# Mutations at the interface of an antibody Fv with a PqqD family protein

The target was a PqqD family protein from Rhodobacterales.

Target sequence: MKLSLHDIIEKREHQLEADIGPETLMMRVESGHYFSVEETGQAIWRSIEGSTSVSGIIDLLLAEYDVDRGICEVQTMSFLNDLLDHGLIIRVGTNETLSGSGE

Starting Fv, numbered sequentially along each chain: VH: QVQLVQSGAEVKKPGASVKLSCKASGFTGKRRIISWVRQAPGQGLEWMGEILPRDGETNYAQKFQGRVTITADTSTSTAYMELSSLRSEDTAVYYCARVMNIPNFYGRFHFYALFGSWGQGTLVTVSS VL: DIQMTQSPSSLSASVGDKVTITCHASQGISNYLAWYQQKPGKAPKPLIYAASNLLSGVPSRFSGGGSGADYTLTISSLQPEDFATYYCQQDYDYPYTFGQGTKVEIK

All structures and effects described here were computed, with each outcome decided by a model's prediction and none by experiment.

## The CDR-H3 tip and the light-chain framework

Heavy-chain P103W replaced a CDR-H3 proline that rested against target V67. The predicted effect was negative, and the parent sequence was kept. The variant could not be placed reliably on the target. Tryptophan may have been too bulky for the site, or the loop may have depended on proline to restrict its backbone.

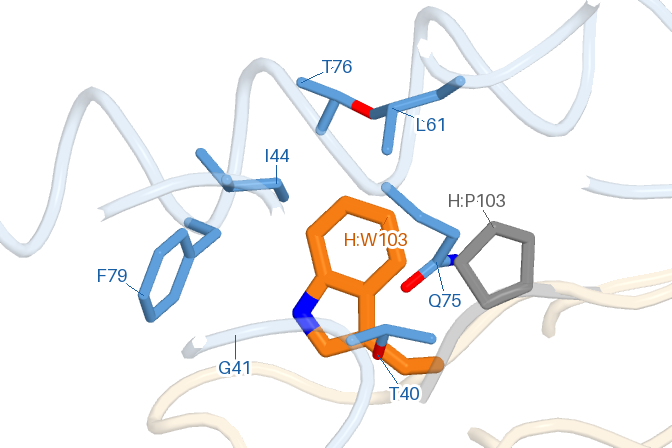
Heavy-chain P103W, with the old side chain in gray, the new one in orange, and target T40, G41, I44, L61, Q75, T76 and F79 in blue. In every panel, a dashed line is a polar contact in that particular model; the description keeps to bonds found in a majority of the models.

Heavy-chain I102M altered the adjacent residue, which lay against target I71. This mutation had a negative predicted effect and was discarded. The modelled complex was too uncertain to show new contacts. Since both side chains are hydrophobic, the branched, less flexible shape of isoleucine may have been what mattered.

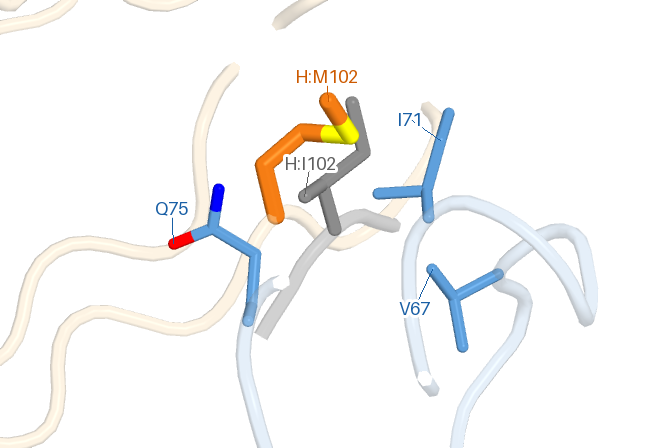
Heavy-chain I102M with target V67, I71 and Q75.

Heavy-chain Y106N removed a tyrosine that contacted target F35, F79 and D82 and hydrogen bonded to the aspartate. The predicted effect was negative, so tyrosine stayed. No dependable binding mode emerged. Asparagine can form hydrogen bonds, but it was probably too short to cover both phenylalanines and reach the carboxylate.

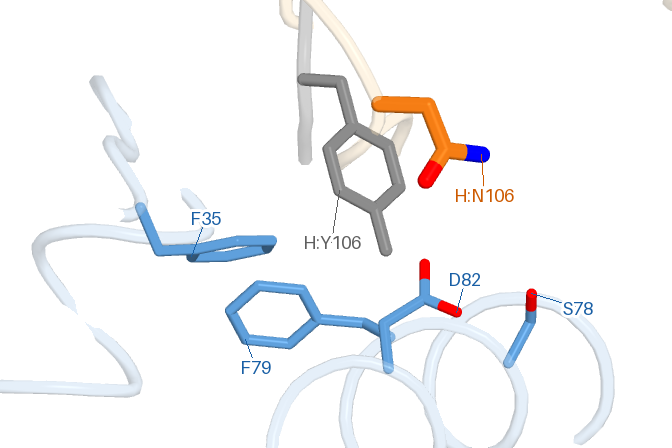
Heavy-chain Y106N with target F35, S78, F79 and D82.

Light-chain Y49M changed a framework tyrosine that leaned on target I71 and hydrogen bonded to target Q75. The variant was dropped for its negative predicted effect. Its position on the target was uncertain, although methionine would be expected to offer nonpolar contact without replacing the hydroxyl's hydrogen bond.

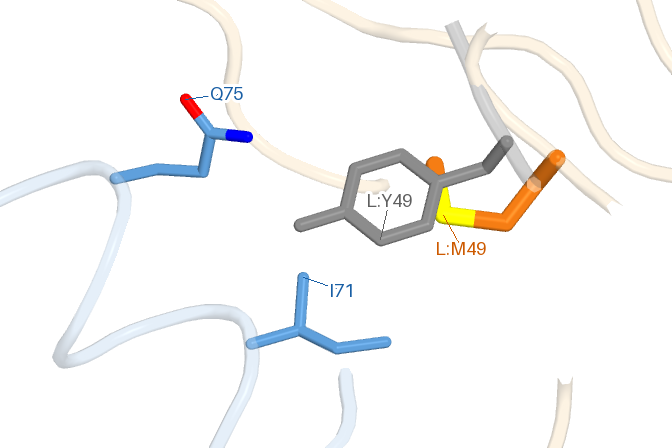
Light-chain Y49M with target I71 and Q75.

## Positions facing the target's acidic loops

Heavy-chain N101Q lengthened a residue that touched target Y65 and shared a main-chain hydrogen bond with target D66. The predicted effect was positive, and the variant became the parent sequence. Glutamine kept both interactions, packed against target D66 and added a side-chain hydrogen bond to its backbone. The extra methylene probably brought the amide within reach of this loop.

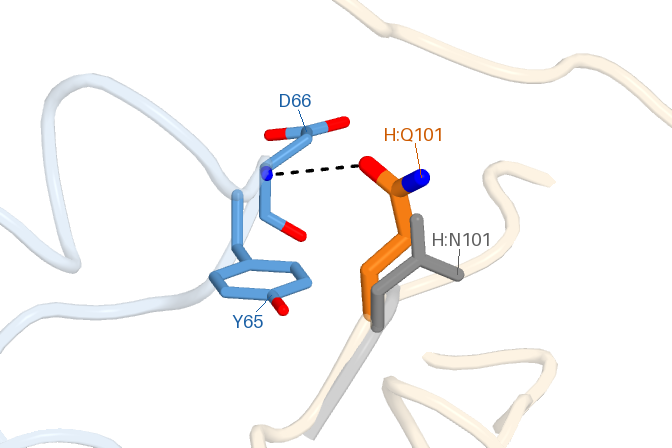
Heavy-chain N101Q with target Y65 and D66.

Heavy-chain K30M, R32Y and H110E were introduced together. In CDR-H1, K30 and R32 had only grazed target A63 and D66, respectively. In CDR-H3, H110 had contacted and hydrogen bonded to target E39, while its backbone bonded to target T40. The predicted effect was strongly negative, and none was retained. The complex could not be modelled with confidence. Removing two positive charges and adding a negative one plausibly disfavored this acidic surface, but the separate contributions were unknown.

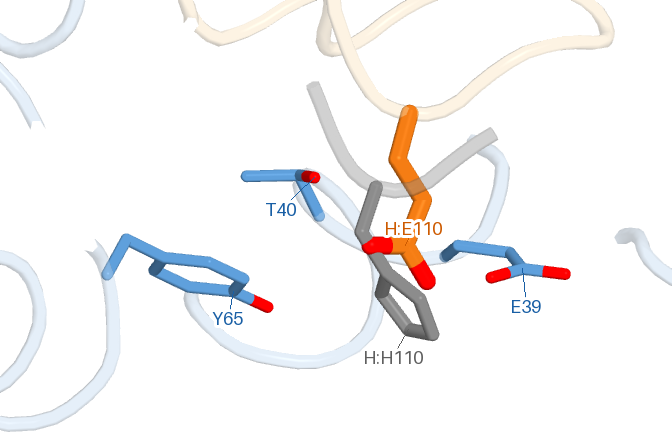
Heavy-chain H110E with target E39, T40 and Y65.

Heavy-chain K30L was paired with heavy-chain R98Y. The lysine had made marginal contact with target A63, whereas the arginine, at the base of CDR-H3, had formed salt bridges with target D66 and D68. The pair had a strongly negative predicted effect and was rejected. No reliable arrangement of the complex was found. Tyrosine's inability to form those salt bridges was a likely cause, although neither mutation was tested alone.

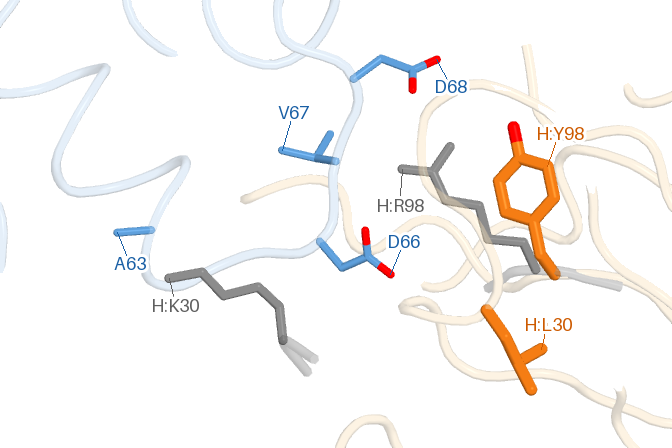
Heavy-chain R98Y and K30L with target A63, D66, V67 and D68.

Heavy-chain G107L and light-chain N53T altered two peripheral residues, a CDR-H3 glycine that brushed target E38 and E39 and a CDR-L2 asparagine that brushed target Q75. A large negative effect was predicted, leaving the parent sequence unchanged. The new contacts could not be established. Leucine may have crowded the target or disturbed a turn that needed glycine, but a role for the light-chain mutation could not be excluded.

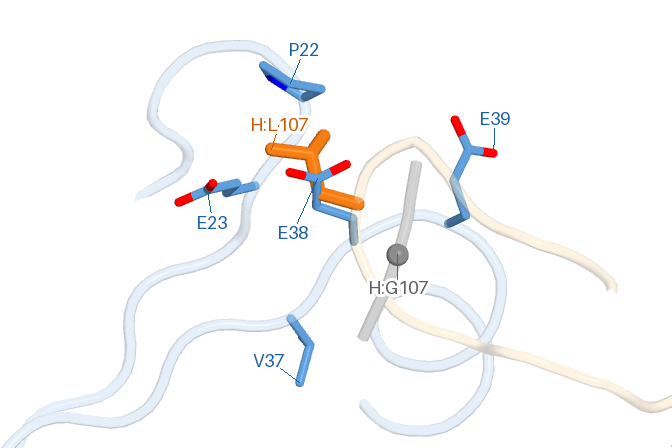
Heavy-chain G107L, superimposed on the pose of the parent sequence, with target P22, E23, V37, E38 and E39.

Heavy-chain H110K replaced the histidine that hydrogen bonded to target E39 and, through its backbone, to target T40. Its predicted effect was positive, and it was carried forward. Lysine lost the hydrogen bond to target E39 but still lay against that residue, kept the backbone bond and reached target Y65. A long, positively charged side chain probably suited a site with both an aromatic ring and nearby carboxylates, although no salt bridge was modelled.

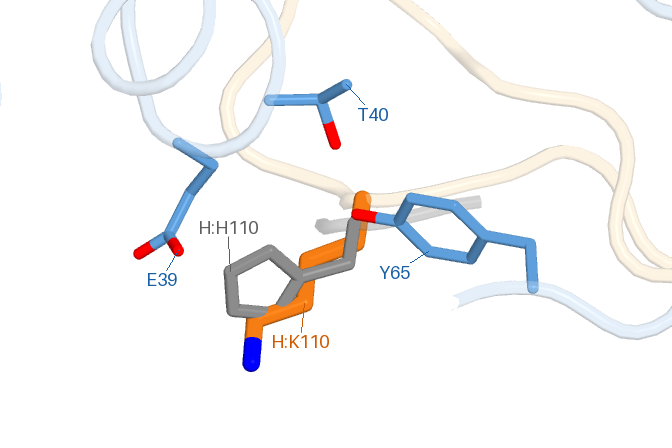
Heavy-chain H110K with target E39, T40 and Y65.

## Along the CDR-H3 loop

Heavy-chain F109G removed a ring that had no consistent contact with the target. The predicted effect was about neutral, and the mutation was not adopted. Glycine lightly touched target E38 and E39. Elsewhere, heavy-chain F27 gained contact with target D66, and heavy-chain K30 gained main-chain hydrogen bonds with target A63 and E64. Heavy-chain Q101 lost its packing against target D66, and heavy-chain K110 lost its interactions with target E39 and T40. These gains and losses may have cancelled.

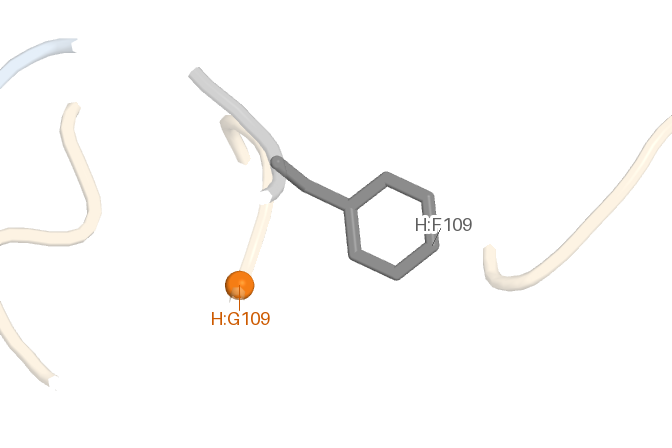
Heavy-chain F109G, with no target residue close enough to be drawn.

Heavy-chain V99W enlarged a residue in slight contact with target D66. The predicted effect was strongly negative, so valine was retained. Tryptophan engaged the aspartate no more closely, and heavy-chain Q101 lost its packing against target Y65 and D66. The large ring probably displaced this part of CDR-H3 without supplying useful contacts of its own.

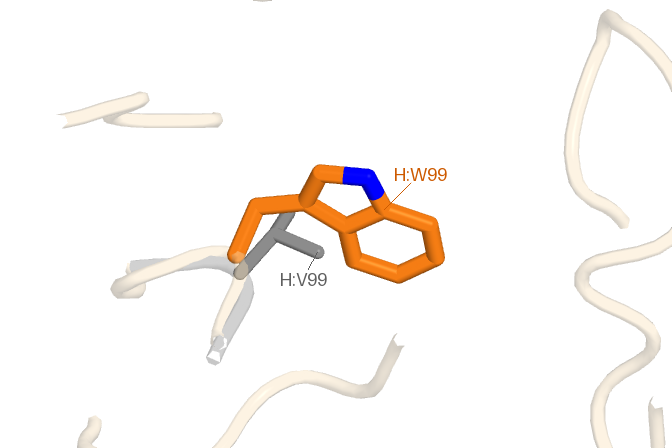
Heavy-chain V99W, with no target residue near enough to appear.

Heavy-chain N104Y changed a residue that skimmed target T40 and G41. With a negative predicted effect, the variant was set aside. Tyrosine made only faint contact with target T40. Heavy-chain F27 and K30 gained the same contacts as in the F109G variant, but heavy-chain P103 and K110 lost target Y65, and heavy-chain Q101 no longer packed against target D66. The gains in CDR-H1 apparently did not compensate for looser packing around the target tyrosine.

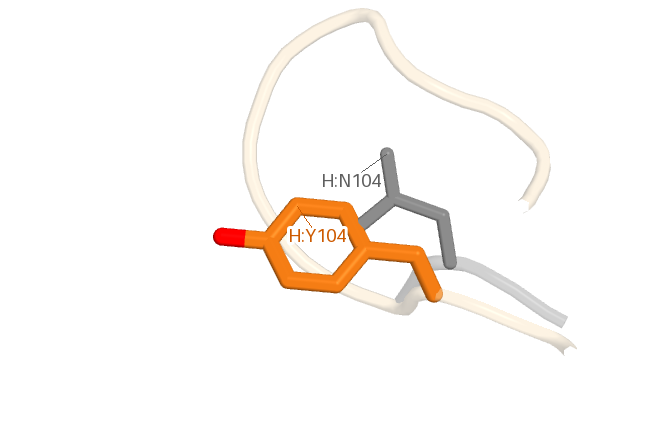
Heavy-chain N104Y, with no target residue within drawing distance.

Heavy-chain Q101R replaced the glutamine that lay against target Y65 and D66 and paired with the latter's backbone. A strongly negative effect was predicted, and glutamine stayed. Arginine preserved only the main-chain hydrogen bond. Heavy-chain I102 gained contact with target V67, while heavy-chain K110 lost target Y65. Even beside an aspartate, fit seemed to matter more than charge, with glutamine favored over both the shorter asparagine and the longer arginine.

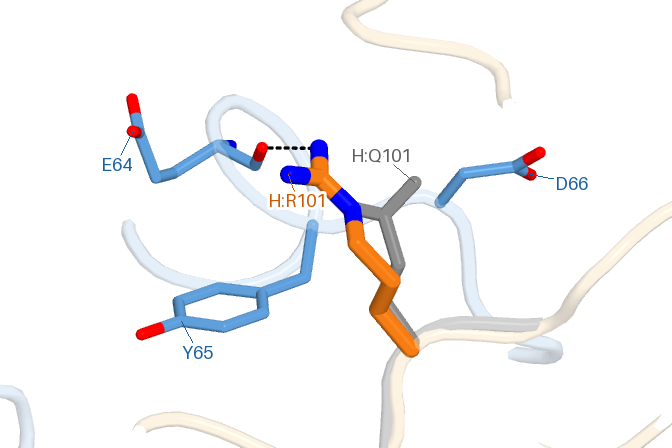
Heavy-chain Q101R with target E64, Y65 and D66.

## CDR-H3 and its neighboring loops

Heavy-chain R31K and K110R exchanged basic residues at two sites. The CDR-H1 arginine had contacted target E64 and formed a salt bridge with it, and the lysine had touched target E39 and Y65 with a backbone bond to target T40. Together they had a positive predicted effect and entered the parent sequence. All those interactions persisted, and heavy-chain R110 added a second salt bridge to target E64. That bridge may have helped, but the two mutations were not separated.

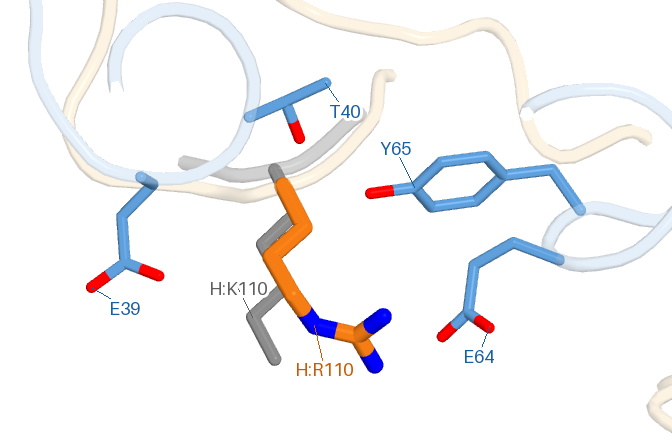
Heavy-chain K110R with target E39, T40, E64 and Y65.

Heavy-chain F109N and R110K were combined with light-chain D91N in CDR-L3. Of the three old residues, only the arginine had steadily engaged the target, at E39, T40, E64 and Y65. The predicted effect was positive, and all three mutations were carried forward. The restored lysine lacked the salt bridge to target E64 but kept the other contacts, and neither asparagine touched the target consistently. Heavy-chain R108 gained a backbone hydrogen bond to target E38, while light-chain L55 lost contact with target I71. These contacts did not readily explain the result; a shift in loop shape or the removal of a negative charge may have contributed.

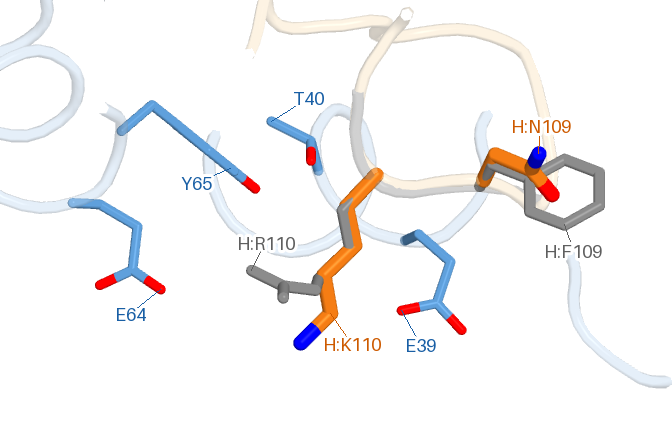
Heavy-chain R110K and F109N with target E39, T40, E64 and Y65.

Heavy-chain K31R was tested with heavy-chain M100Q. In the parent sequence, the lysine now hydrogen bonded to the backbone of target L62 and Y65 and rested on target Y65 and D66, while the methionine covered target V67, D68 and I71. The predicted effect was essentially neutral, and neither mutation was kept. Arginine only grazed target E64 and D66. Glutamine lost the two hydrophobic partners but stayed against target D68, hydrogen bonding to its side chain and backbone. The new polar interactions may have offset the lost contacts.

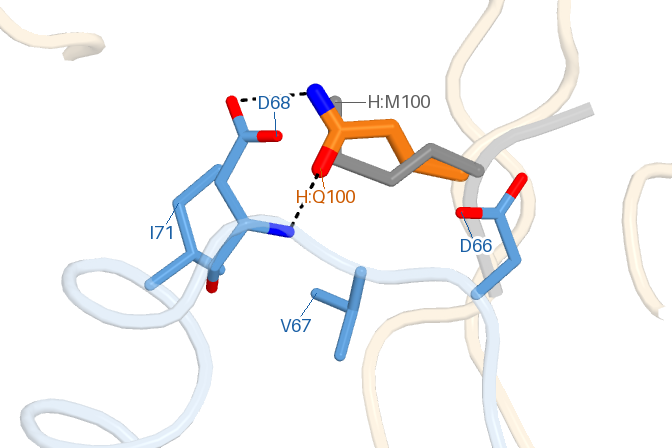
Heavy-chain M100Q with target D66, V67, D68 and I71.

Heavy-chain P103H replaced the proline that by then nestled among target L61, Y65 and V67. The predicted effect was strongly negative, and proline was retained. Histidine contacted target T40, L61, Y65 and C72, but not V67. Heavy-chain Q101 gained a hydrogen bond to the backbone of target D66, while heavy-chain K110 lost target Y65. Taken with the tryptophan variant, this suggested that the site favored a compact, rigid residue over a larger ring, even one that touched more of the target.

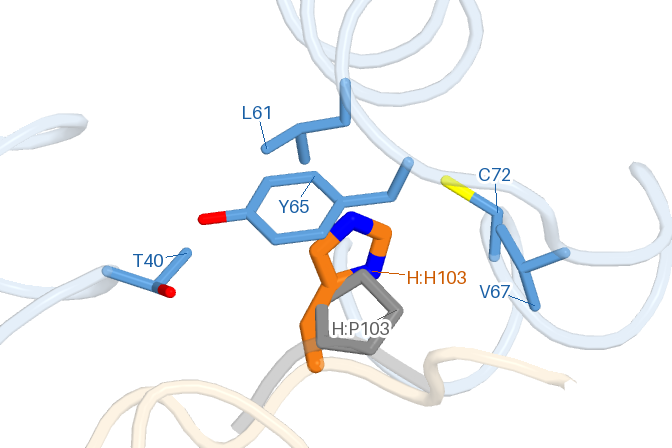
Heavy-chain P103H with target T40, L61, Y65, V67 and C72.

## The interface as a whole

The best design carried heavy-chain R31K, N101Q, F109N and H110K and light-chain D91N. Relative to the starting Fv, their combined predicted effect was strongly positive, and the interface was modelled with confidence.

Final Fv sequence: VH: QVQLVQSGAEVKKPGASVKLSCKASGFTGKKRIISWVRQAPGQGLEWMGEILPRDGETNYAQKFQGRVTITADTSTSTAYMELSSLRSEDTAVYYCARVMQIPNFYGRNKFYALFGSWGQGTLVTVSS VL: DIQMTQSPSSLSASVGDKVTITCHASQGISNYLAWYQQKPGKAPKPLIYAASNLLSGVPSRFSGGGSGADYTLTISSLQPEDFATYYCQQNYDYPYTFGQGTKVEIK

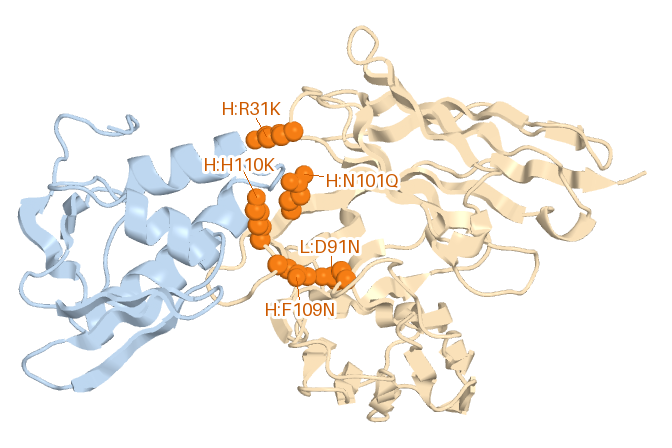
The final complex, with the target in pale blue, the binder in pale orange, and side chains that differ from the start as orange spheres.

The predictions favored a binder that covered the target's nonpolar surface with CDR-H3. Heavy-chain F105, which was never mutated, lay among target T40, G41, I44, L61, Q75, T76 and F79. Nearby, the preferred heavy-chain residues were a compact proline at 103, a branched isoleucine at 102, and a tyrosine at 106 that combined aromatic packing with a hydrogen bond to target D82. Light-chain Y49 similarly combined packing and hydrogen bonding at target I71 and Q75. Heavy-chain M100 added hydrophobic contact, although glutamine was tolerated there in a double variant.

Along the acidic loops, the predictions favored basic residues at particular heavy-chain positions: R98 against target D66 and D68, R32 against target D66, and lysine or arginine at 31 and 110. Of these positions, only 110 was mutated in isolation. Heavy-chain position 101 was best served by a neutral glutamine fitted against target Y65 and D66.

The predictions disfavored bulky aromatic replacements at heavy-chain 99, 103 and 104, arginine at heavy-chain 101, combinations that stripped positive charge from the interface, and heavy-chain G107L paired with light-chain N53T. Several disfavored variants also lost packing around target Y65, suggesting that these contacts were worth preserving even when a mutation offered new ones elsewhere.